Antibody Fv designs against a Sphingomonadales 4-fold beta flower protein

An arginine set in a proline-rich loop was the most distinctive residue of this site on the 4-fold beta flower domain-containing protein from Sphingomonadales. The starting antibody Fv held it between a tryptophan and an aspartate. All structures here were modelled, so every effect on binding is a prediction and none is a measurement.

Target sequence: MYVYSTGGEPVGYVFETTIYDLDGTPLGRIVGCRVHRFDGTYVGEWFRDMVVRRPQARPRLIPAAEPPPPRPPVSASYNLRAVVDYGYPDCFGLLREGAYGQAAE

Starting Fv: VH: QVQLQQSGAELVRPGTSVKMSCKAAGYTFKVILFGWIKQRPGHGLEWIGDILLPIGLINYNEKFKVKATLTADTSSVTAYMQLSSLTSEDSAIYYCTRESGFSDKYWGQGTLVTVSA VL: DIVMTQSPSSLAMSVGQKVTLSCKSSQSLYDDTYNDNALAWYQQKPGQSPKMLVYFVSNRHSGVPDRFIGSGSGTDFTLTISSVQAEDLADYFCQQGAGDVVTFGAGTKLELK

This is the structural model for those sequences.
């Protein structure tokens, strides 16, 4: 099952509740309606196969978990979907490294 | 360990506004949740709300939704809270907290706000 | 909002005695999705910020002595201090994080006799 950007493009996929980058790198996991990194940090909501910020969403802290092994890369070339603008910012990028706190000295 | 540095005490008049800050220094964060808590003698601890960086998700306790405005500056890792239309009921110590992982919760030193006619 | 009720409101004890503090929630704090209860205990000494003692019912925060023991589930939670020390003079608060609004108990004041 693909993970889509809010722009309708596939950006990752889900296998057994784990979110992977298209290159097969494990990025995080879905727990209920929340999306977490493997260190347990909350990054957003799982909504209509997207990772988004939703109003009134409640962040939650959870224990760290061991990431699963990498998987083979997947192609995204024929899996676009229709875009519906819910007004929810895209948070998928927060599953990748390079967080905003890197500006703190 | 990350230190939370809150802005200094405020002596203000009724009907005015005050804005306080809380800076998380000395650490690189991927995601951080800043919380705000009010403490008055006889009223215990009251959660005002929180703001999640970098996405900017804000949650308010309904009691404080008109009173408090939460903002943040992601680049300086600083959270702000503005209290408006101050009354004597707003005289309190205001703590910020931060959480960035499991069991990783810390409190600032508090900002004393005194509203005096 | 989830109401957190602490008892007793105050307690006077001698050094070395066992203390049990109660915290009850107006609804269950158990979350089936995460299989946990979002209940924490804090200590606040006079003139200081609160300090986390216990998170998720029974996990001691870093540097917290073994004499602090959290337990319970659902709606009923306790913090036990197995052998009270002089430095344990403080206010103790429980906090829930299960509901949409974070709430605290009114606290228990621990005093020395």
């Amino acid at each position: 099952m693909y993970v889509y950007s809010t722009g309708g493009e596939p950006v990752g996929y889900v296998f057994e509740t784990t979110i992977y980058d298209l290159d097969g790198t494990p990025l995080g996991r879905i727990v209920g309606c929340r999306v977490h990194r493997f260190d347990g940090t909350y990054v957003g909501e799982w909504f209509r196969d997207m990772v988004v910020r939703r109003p009134q969403a409640r962040p939650r802290l959870i224990p760290a978990a061991e990431p699963p092994p990498p998987r083979p890369p997947v192609s995204a070339s024929y899996n676009l979907r229709a875009v519906v603008d819910y007004g929810y910012p895209d948070c998928f990028g927060l599953l990748r490294e390079g967080a905003y706190g890197q500006a703190a000295e | 360990q990350v230190q939370l540095q809150q802005s200094g005490a405020e002596l203000v008049r009724p009907g005015t506004s005050v804005k306080m800050s809380c800076k998380a220094a000395g650490y690189t964060f991927k995601v951080i949740l800043f919380g705000w808590i009010k403490q008055r003698p006889g009223h215990g601890l009251e959660w005002i709300g929180d703001i999640l960086l970098p996405i900017g998700l804000i949650n308010y306790n309904e009691k404080f939704k008109v009173k408090a405005t939460l903002t943040a500056d992601t680049s300086s890792v600083t959270a702000y809270m503005q209290l408006s239309s101050l009354t004597s009921e707003d005289s309190a110590i205001y703590y910020c907290t931060r959480e960035s992982g499991f069991s990783d919760k810390y409190w600032g030193q508090g900002t004393l706000v005194t509203v005096s006619a | 909002d989830i109401v957190m009720t602490q008892s007793p409101s105050s307690l006077a004890m001698s050094v070395g005695q066992k203390v049990t503090l109660s915290c009850k929630s107006s609804q269950s704090l158990y979350d089936d999705t995460y299989n946990d209860n979002a209940l924490a205990w804090y200590q606040q000494k006079p003139g200081q910020s609160p300090k986390m003692l216990v998170y998720f019912v029974s996990n001691r925060h870093s540097g917290v002595p073994d004499r602090f023991i959290g337990s319970g589930s659902g709606t009923d939670f306790t913090l036990t201090i197995s052998s009270v020390q002089a430095e344990d003079l403080a206010d103790y608060f429980c906090q829930q994080g299960a509901g949409d609004v974070v709430t605290f108990g009114a606290g228990t004041k621990l005093e020395l006799k």

Numbering runs sequentially along each chain, not by an antibody scheme. That arginine, target R58, lay against heavy-chain W47 and formed a salt bridge with heavy-chain D50. Light-chain CDR-L1 surrounded target R60, while the heavy-chain loops covered target Y42, P59 and L61 to P63. Each mutant was built on the best design so far, called the reference, and compared with it.

1. Heavy-chain L33->W/F102->D replaced a CDR-H1 leucine resting on target P59 and a CDR-H3 phenylalanine against target I62 and P63. For binding, the pair was predicted to be neutral, and it was not kept. The pose shifted: W33 reached target Y42 as well as P59, D102 made a backbone-to-backbone hydrogen bond with target D39, and light-chain F56 met target I62. These gains may have offset the lost phenylalanine packing.

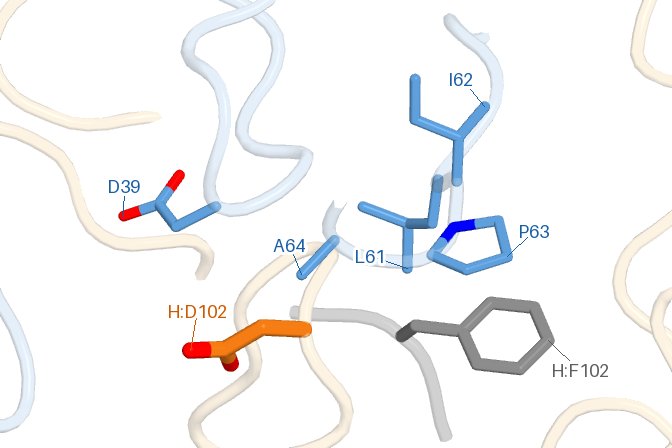
Heavy-chain F102->D near target D39, I62 and P63, with the old side chain gray, the new one orange and the target's residues blue. Only one of the repeated predictions is pictured each time, with dashes for its possible hydrogen bonds; a bond that most other predictions lack is treated as absent in the text.

2. Light-chain D31->R reversed the charge of a CDR-L1 residue that lay against target R60 and formed a salt bridge with it. Predicted affinity fell relative to the reference. The mutant could not be placed reliably on the target, plausibly because one arginine now faced another where opposite charges had paired.

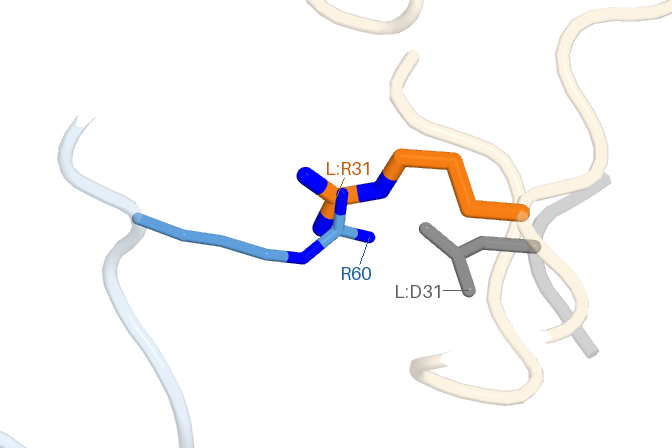
Light-chain D31->R beside target R60, overlaid on the reference pose.

3. Heavy-chain I55->W/light-chain V102->K altered both chains. I55, in CDR-H2, touched target R53 and C91 and hydrogen-bonded to R53 through its backbone, while V102, in CDR-L3, grazed target R58. With these in place, the Fv was predicted to underperform the reference. Its pose was uncertain. Either the bulky indole or a positive charge near R58 could have been responsible.

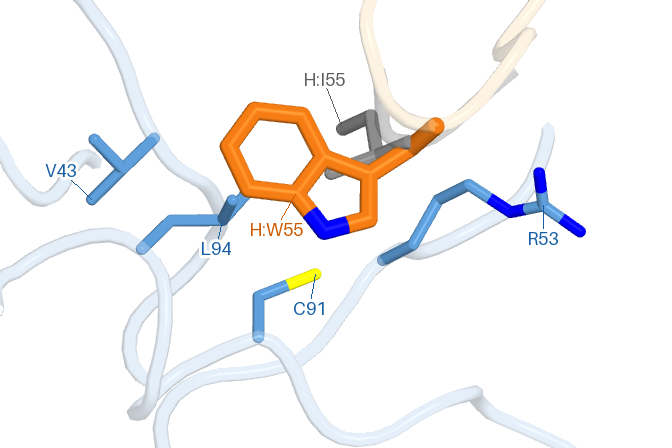
Heavy-chain I55->W near target R53, C91 and L94, overlaid on the reference pose.

4. Heavy-chain K30->R/L33->A changed a CDR-H1 lysine that only brushed target R37 and A99, along with the leucine on target P59. The pair produced weaker predicted binding. No dependable pose emerged. Alanine may have been too short to cover the proline ring, although the arginine could also have contributed.

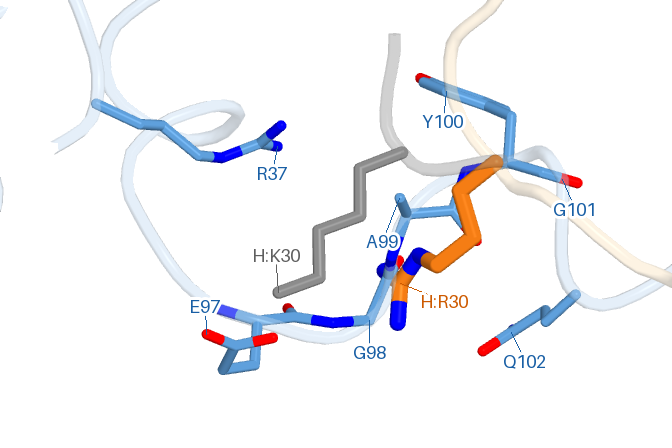
Heavy-chain K30->R near target R37 and A99, overlaid on the reference pose.

5. Heavy-chain G26->S/light-chain D36->P replaced a glycine with no lasting target contact and another CDR-L1 salt-bridge partner of target R60. The combination was computed to be detrimental. The model gave no trustworthy placement. Proline removes the charge and restricts the backbone, making it the likelier cause, but it was not tested alone.

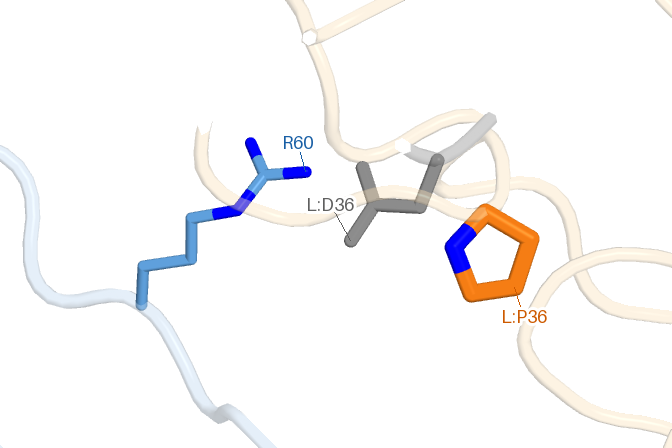
Light-chain D36->P beside target R60, overlaid on the reference pose.

6. Heavy-chain P54->A removed a CDR-H2 proline that lay against target L94 and Y100. Predicted affinity rose, and this mutant became the reference. A54 had no lasting target contact, so new packing at this position did not explain the gain. Releasing the proline's backbone constraint may have let the loop settle more comfortably.

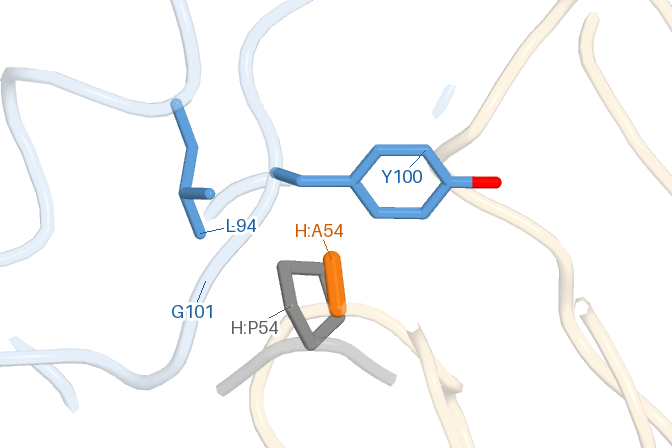
Heavy-chain P54->A near target L94 and Y100.

7. Heavy-chain G56->L/G101->V added side chains to a CDR-H2 glycine without steady target contact and a CDR-H3 glycine that skimmed target L61 and I62. In the model, this Fv matched the reference, which was retained. L56 found no partner, while V101 settled on target I62 and P63. Heavy-chain L33 and L52 lost their contacts with target P59 and Y42, respectively, so packing seemed to have been traded from one place to another.

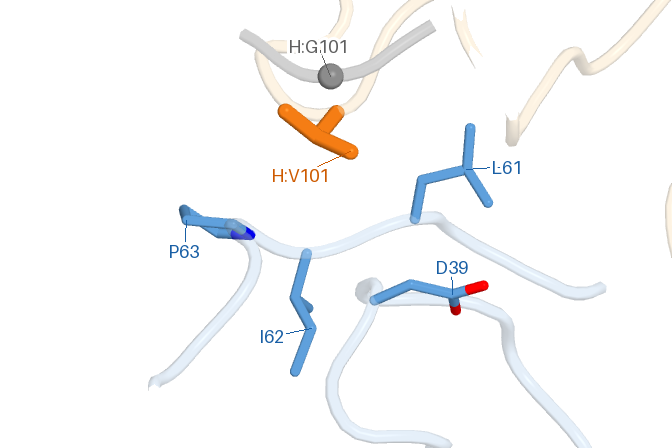
Heavy-chain G101->V near target I62 and P63, with the reference laid onto the mutant's pose.

8. Heavy-chain I55->L exchanged isomers at a residue that now touched target L94 and still hydrogen-bonded to target R53 through its backbone. The substitution produced weaker predicted binding. The pose became unreliable. Since leucine is similarly large and hydrophobic, isoleucine's branching next to the backbone probably mattered for fit or loop shape, which would also agree with the tryptophan in mutant 3.

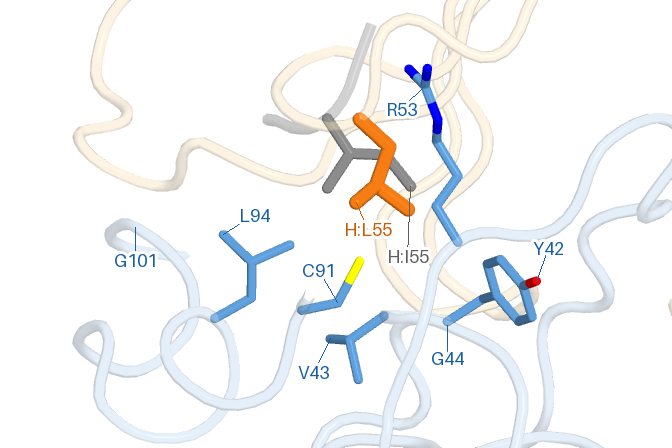
Heavy-chain I55->L near target R53, C91 and L94.

9. Heavy-chain G101->E put an acidic side chain on the CDR-H3 glycine at the edge of target L61 and I62. It was predicted to be beneficial and was carried forward. E101 lay against target I62 and P63 without forming a salt bridge. Valine had reached the same residues in mutant 7, alongside G56->L, without a gain, so packing may not have been the whole reason. Negative charge may have suited this arginine-rich site.

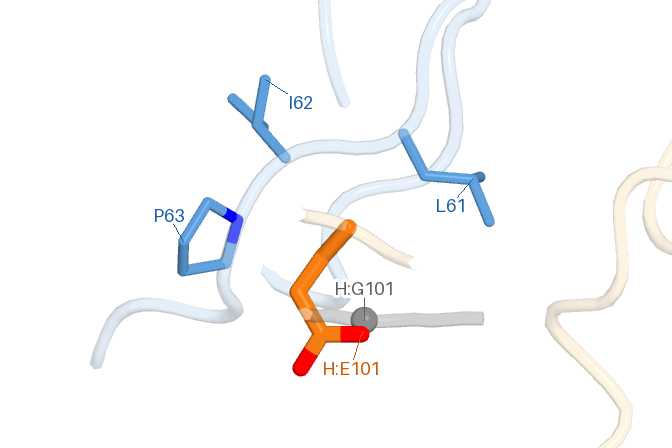
Heavy-chain G101->E near target I62 and P63, with the reference laid onto the mutant's pose.

10. Heavy-chain L52->T/G56->D changed a CDR-H2 leucine that spanned target T41, Y42 and P59, plus the nearby glycine with no steady contact. Predicted affinity fell sharply. The pose moved, T52 only grazed P59, D56 found no partner, and heavy-chain V31 left target D39. A short polar residue probably covered the tyrosine and proline poorly, though the aspartate's share was not isolated.

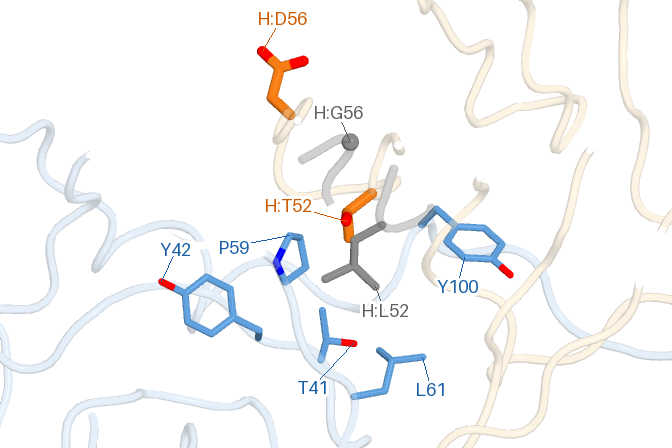
Heavy-chain L52->T/G56->D near target T41, Y42 and P59.

11. Heavy-chain V31->L/L33->G changed two CDR-H1 residues, V31 against target D39 and L61, and L33 against target P59 and L61. With both in place, the Fv was predicted to underperform the reference by a wide margin. No convincing pose was found. As in mutant 4, stripping back position 33 may have exposed a hydrophobic patch, but the larger residue at 31 could also have interfered.

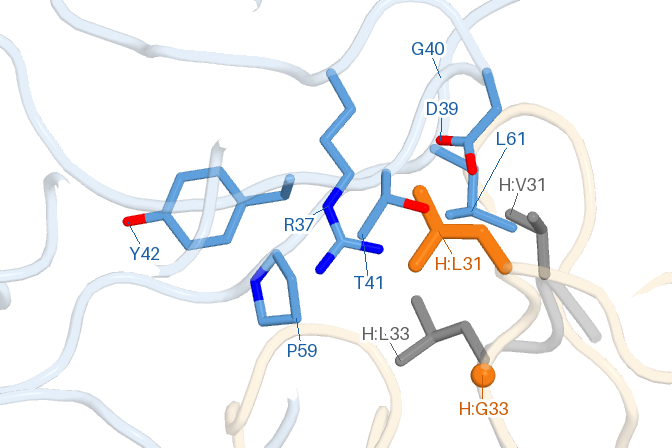
Heavy-chain V31->L/L33->G near target D39, P59 and L61, overlaid on the reference pose.

12. Heavy-chain V31->P/D104->E replaced the same valine on target D39 and L61, and a CDR-H3 aspartate without lasting target contact. The pair produced tighter predicted binding and became the reference. P31 kept the valine's partners and E104 gained none, so the contacts did not explain the improvement. Either substitution might have steadied its loop.

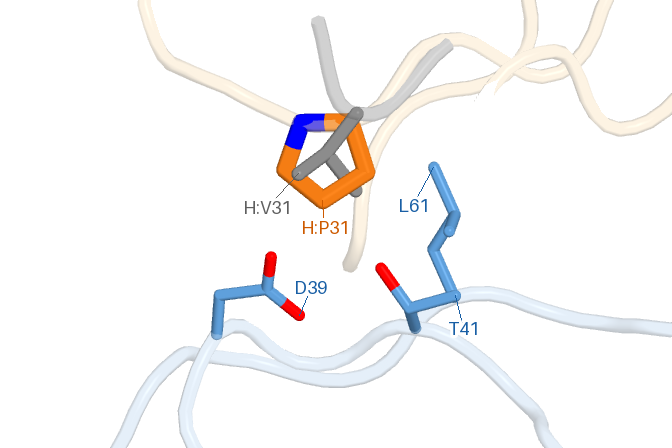
Heavy-chain V31->P near target D39, T41 and L61.

13. Light-chain D100->T/V102->W altered CDR-L3 residues lying against target Q56 and R58, respectively. The combination was predicted to be detrimental. Both new residues kept those partners, and heavy-chain I55 gained a backbone-to-backbone hydrogen bond with target G101, but the backbone of light-chain G97 lost its hydrogen bond to R58. Tryptophan may have crowded that arginine, or the missing negative charge may have mattered.

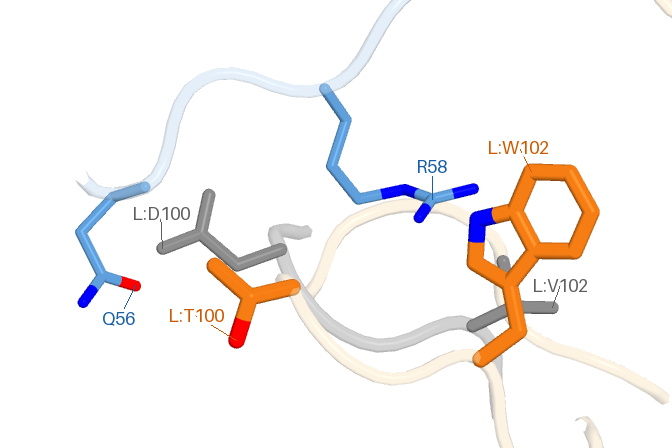
Light-chain D100->T/V102->W near target Q56 and R58.

14. Heavy-chain S100->R lengthened a CDR-H3 residue that made only glancing contact with target L61. Predicted affinity fell steeply. R100 touched L61 just as lightly, while neighbouring heavy-chain E101 lost its packing there. The arginine may have been hard to accommodate in these surroundings, disturbing the loop.

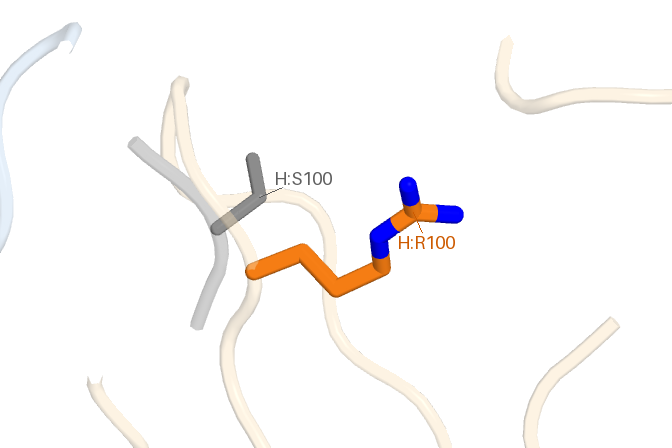
Heavy-chain S100->R, with no target residue close enough to be drawn.

15. Heavy-chain S100->R/light-chain A38->V combined that substitution, at the serine brushing target L61, with one at a CDR-L1 alanine lacking steady target contact. This Fv was predicted to outbind the reference, and both substitutions were kept. Neither new residue gained a contact. Instead, heavy-chain E99 met target L61, and light-chain D31 lay against target R60 and formed a salt bridge with target R34. Heavy-chain P31, L52 and I55 lost contact with target D39, T41 and L94, respectively. Comparison with mutant 14 showed that V38 made the difference when R100 was present, perhaps by repositioning the loops, but V38 was not tested alone.

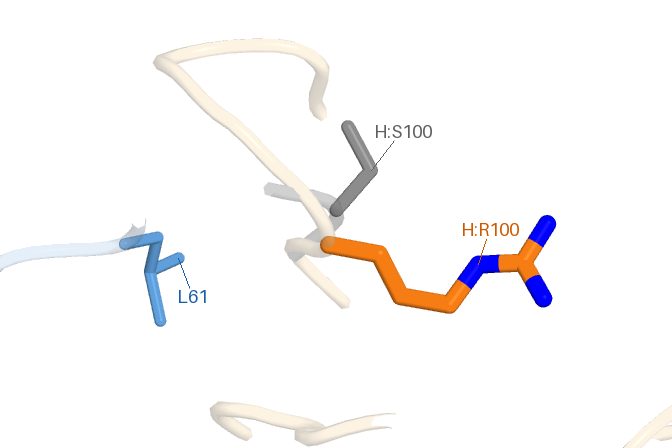
Heavy-chain S100->R beside target L61.

16. Heavy-chain E101->D shortened a CDR-H3 residue that by now only skimmed target L61. Predicted binding was essentially unaltered, and the glutamate stayed. D101 brushed target L61 and P63, while heavy-chain F102 lost its contact with P63. With the charge preserved, side-chain length seemed to matter little here.

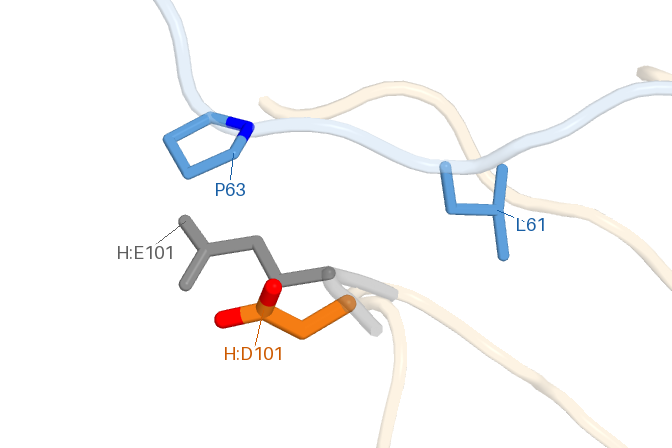
Heavy-chain E101->D near target L61 and P63.

17. Heavy-chain L33->V/D50->N trimmed the leucine on target P59 and L61 and neutralized the aspartate paired with target R58. The pair was computed to be neutral and was not adopted. V33 kept both contacts, whereas N50 only grazed R58 and P59, and heavy-chain F102 left target P63. A new hydrogen bond from the light-chain D100 backbone to R58, and renewed contact between heavy-chain I55 and target L94, may have compensated for the lost salt bridge.

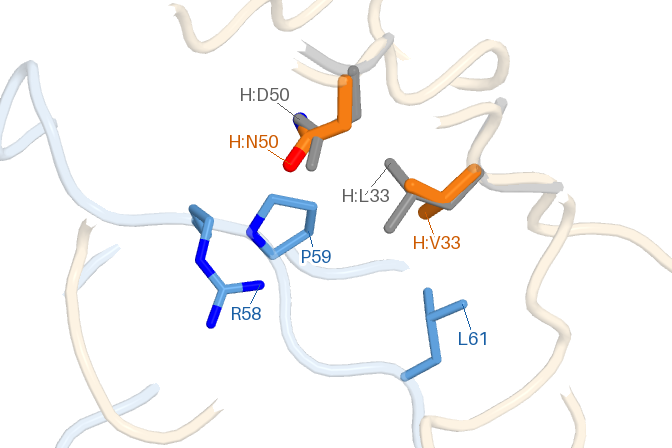
Heavy-chain L33->V/D50->N near target R58, P59 and L61.

The best design was mutant 15, carrying heavy-chain V31->P/P54->A/S100->R/G101->E/D104->E and light-chain A38->V. It was predicted to bind far better than the starting Fv, and its interface was modelled with confidence.

Final Fv: VH: QVQLQQSGAELVRPGTSVKMSCKAAGYTFKPILFGWIKQRPGHGLEWIGDILLAIGLINYNEKFKVKATLTADTSSVTAYMQLSSLTSEDSAIYYCTREREFSEKYWGQGTLVTVSA VL: DIVMTQSPSSLAMSVGQKVTLSCKSSQSLYDDTYNDNVLAWYQQKPGQSPKMLVYFVSNRHSGVPDRFIGSGSGTDFTLTISSVQAEDLADYFCQQGAGDVVTFGAGTKLELK

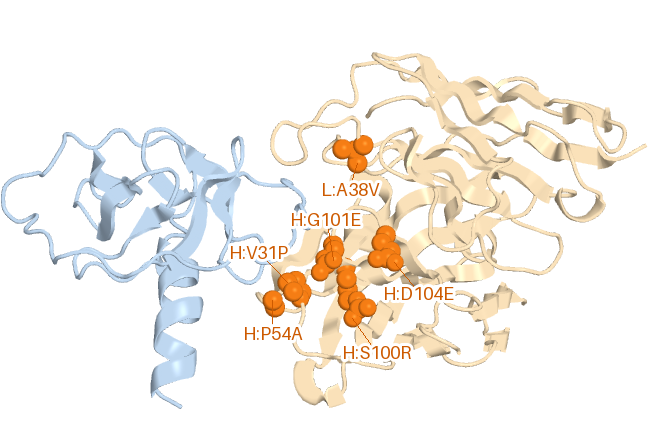
The final complex, with the target pale blue, the Fv pale orange and the side chains that differ from the start as orange spheres.

The predictions favored acidic partners for the target's arginines. In the final model, light-chain D31 paired with target R34 and R60, light-chain D32 with R34, and light-chain D100 with target R54. Target R58 was held by heavy-chain W47, D50 and N59, light-chain V102, and the backbones of light-chain G97 and G99. Its salt bridge with D50 appeared dispensable in one paired mutant.

Over target Y42, P59 and L61, the predictions favored hydrophobic cover: leucine at heavy-chain 52 and at least a valine-sized residue at heavy-chain 33. They also favored isoleucine at heavy-chain 55, alanine over proline at 54, and either acidic residue at 101. Heavy-chain P31 and E104 were supported only as a pair, and heavy-chain R100 only with light-chain V38.

The clearest things to avoid were arginine at light-chain 31, leucine at heavy-chain 55, and heavy-chain R100 on its own. On the weaker evidence of paired substitutions, the predictions also disfavored alanine or glycine at heavy-chain 33, threonine at heavy-chain 52, proline at light-chain 36, and a bulky or positive residue at light-chain 102, beside target R58.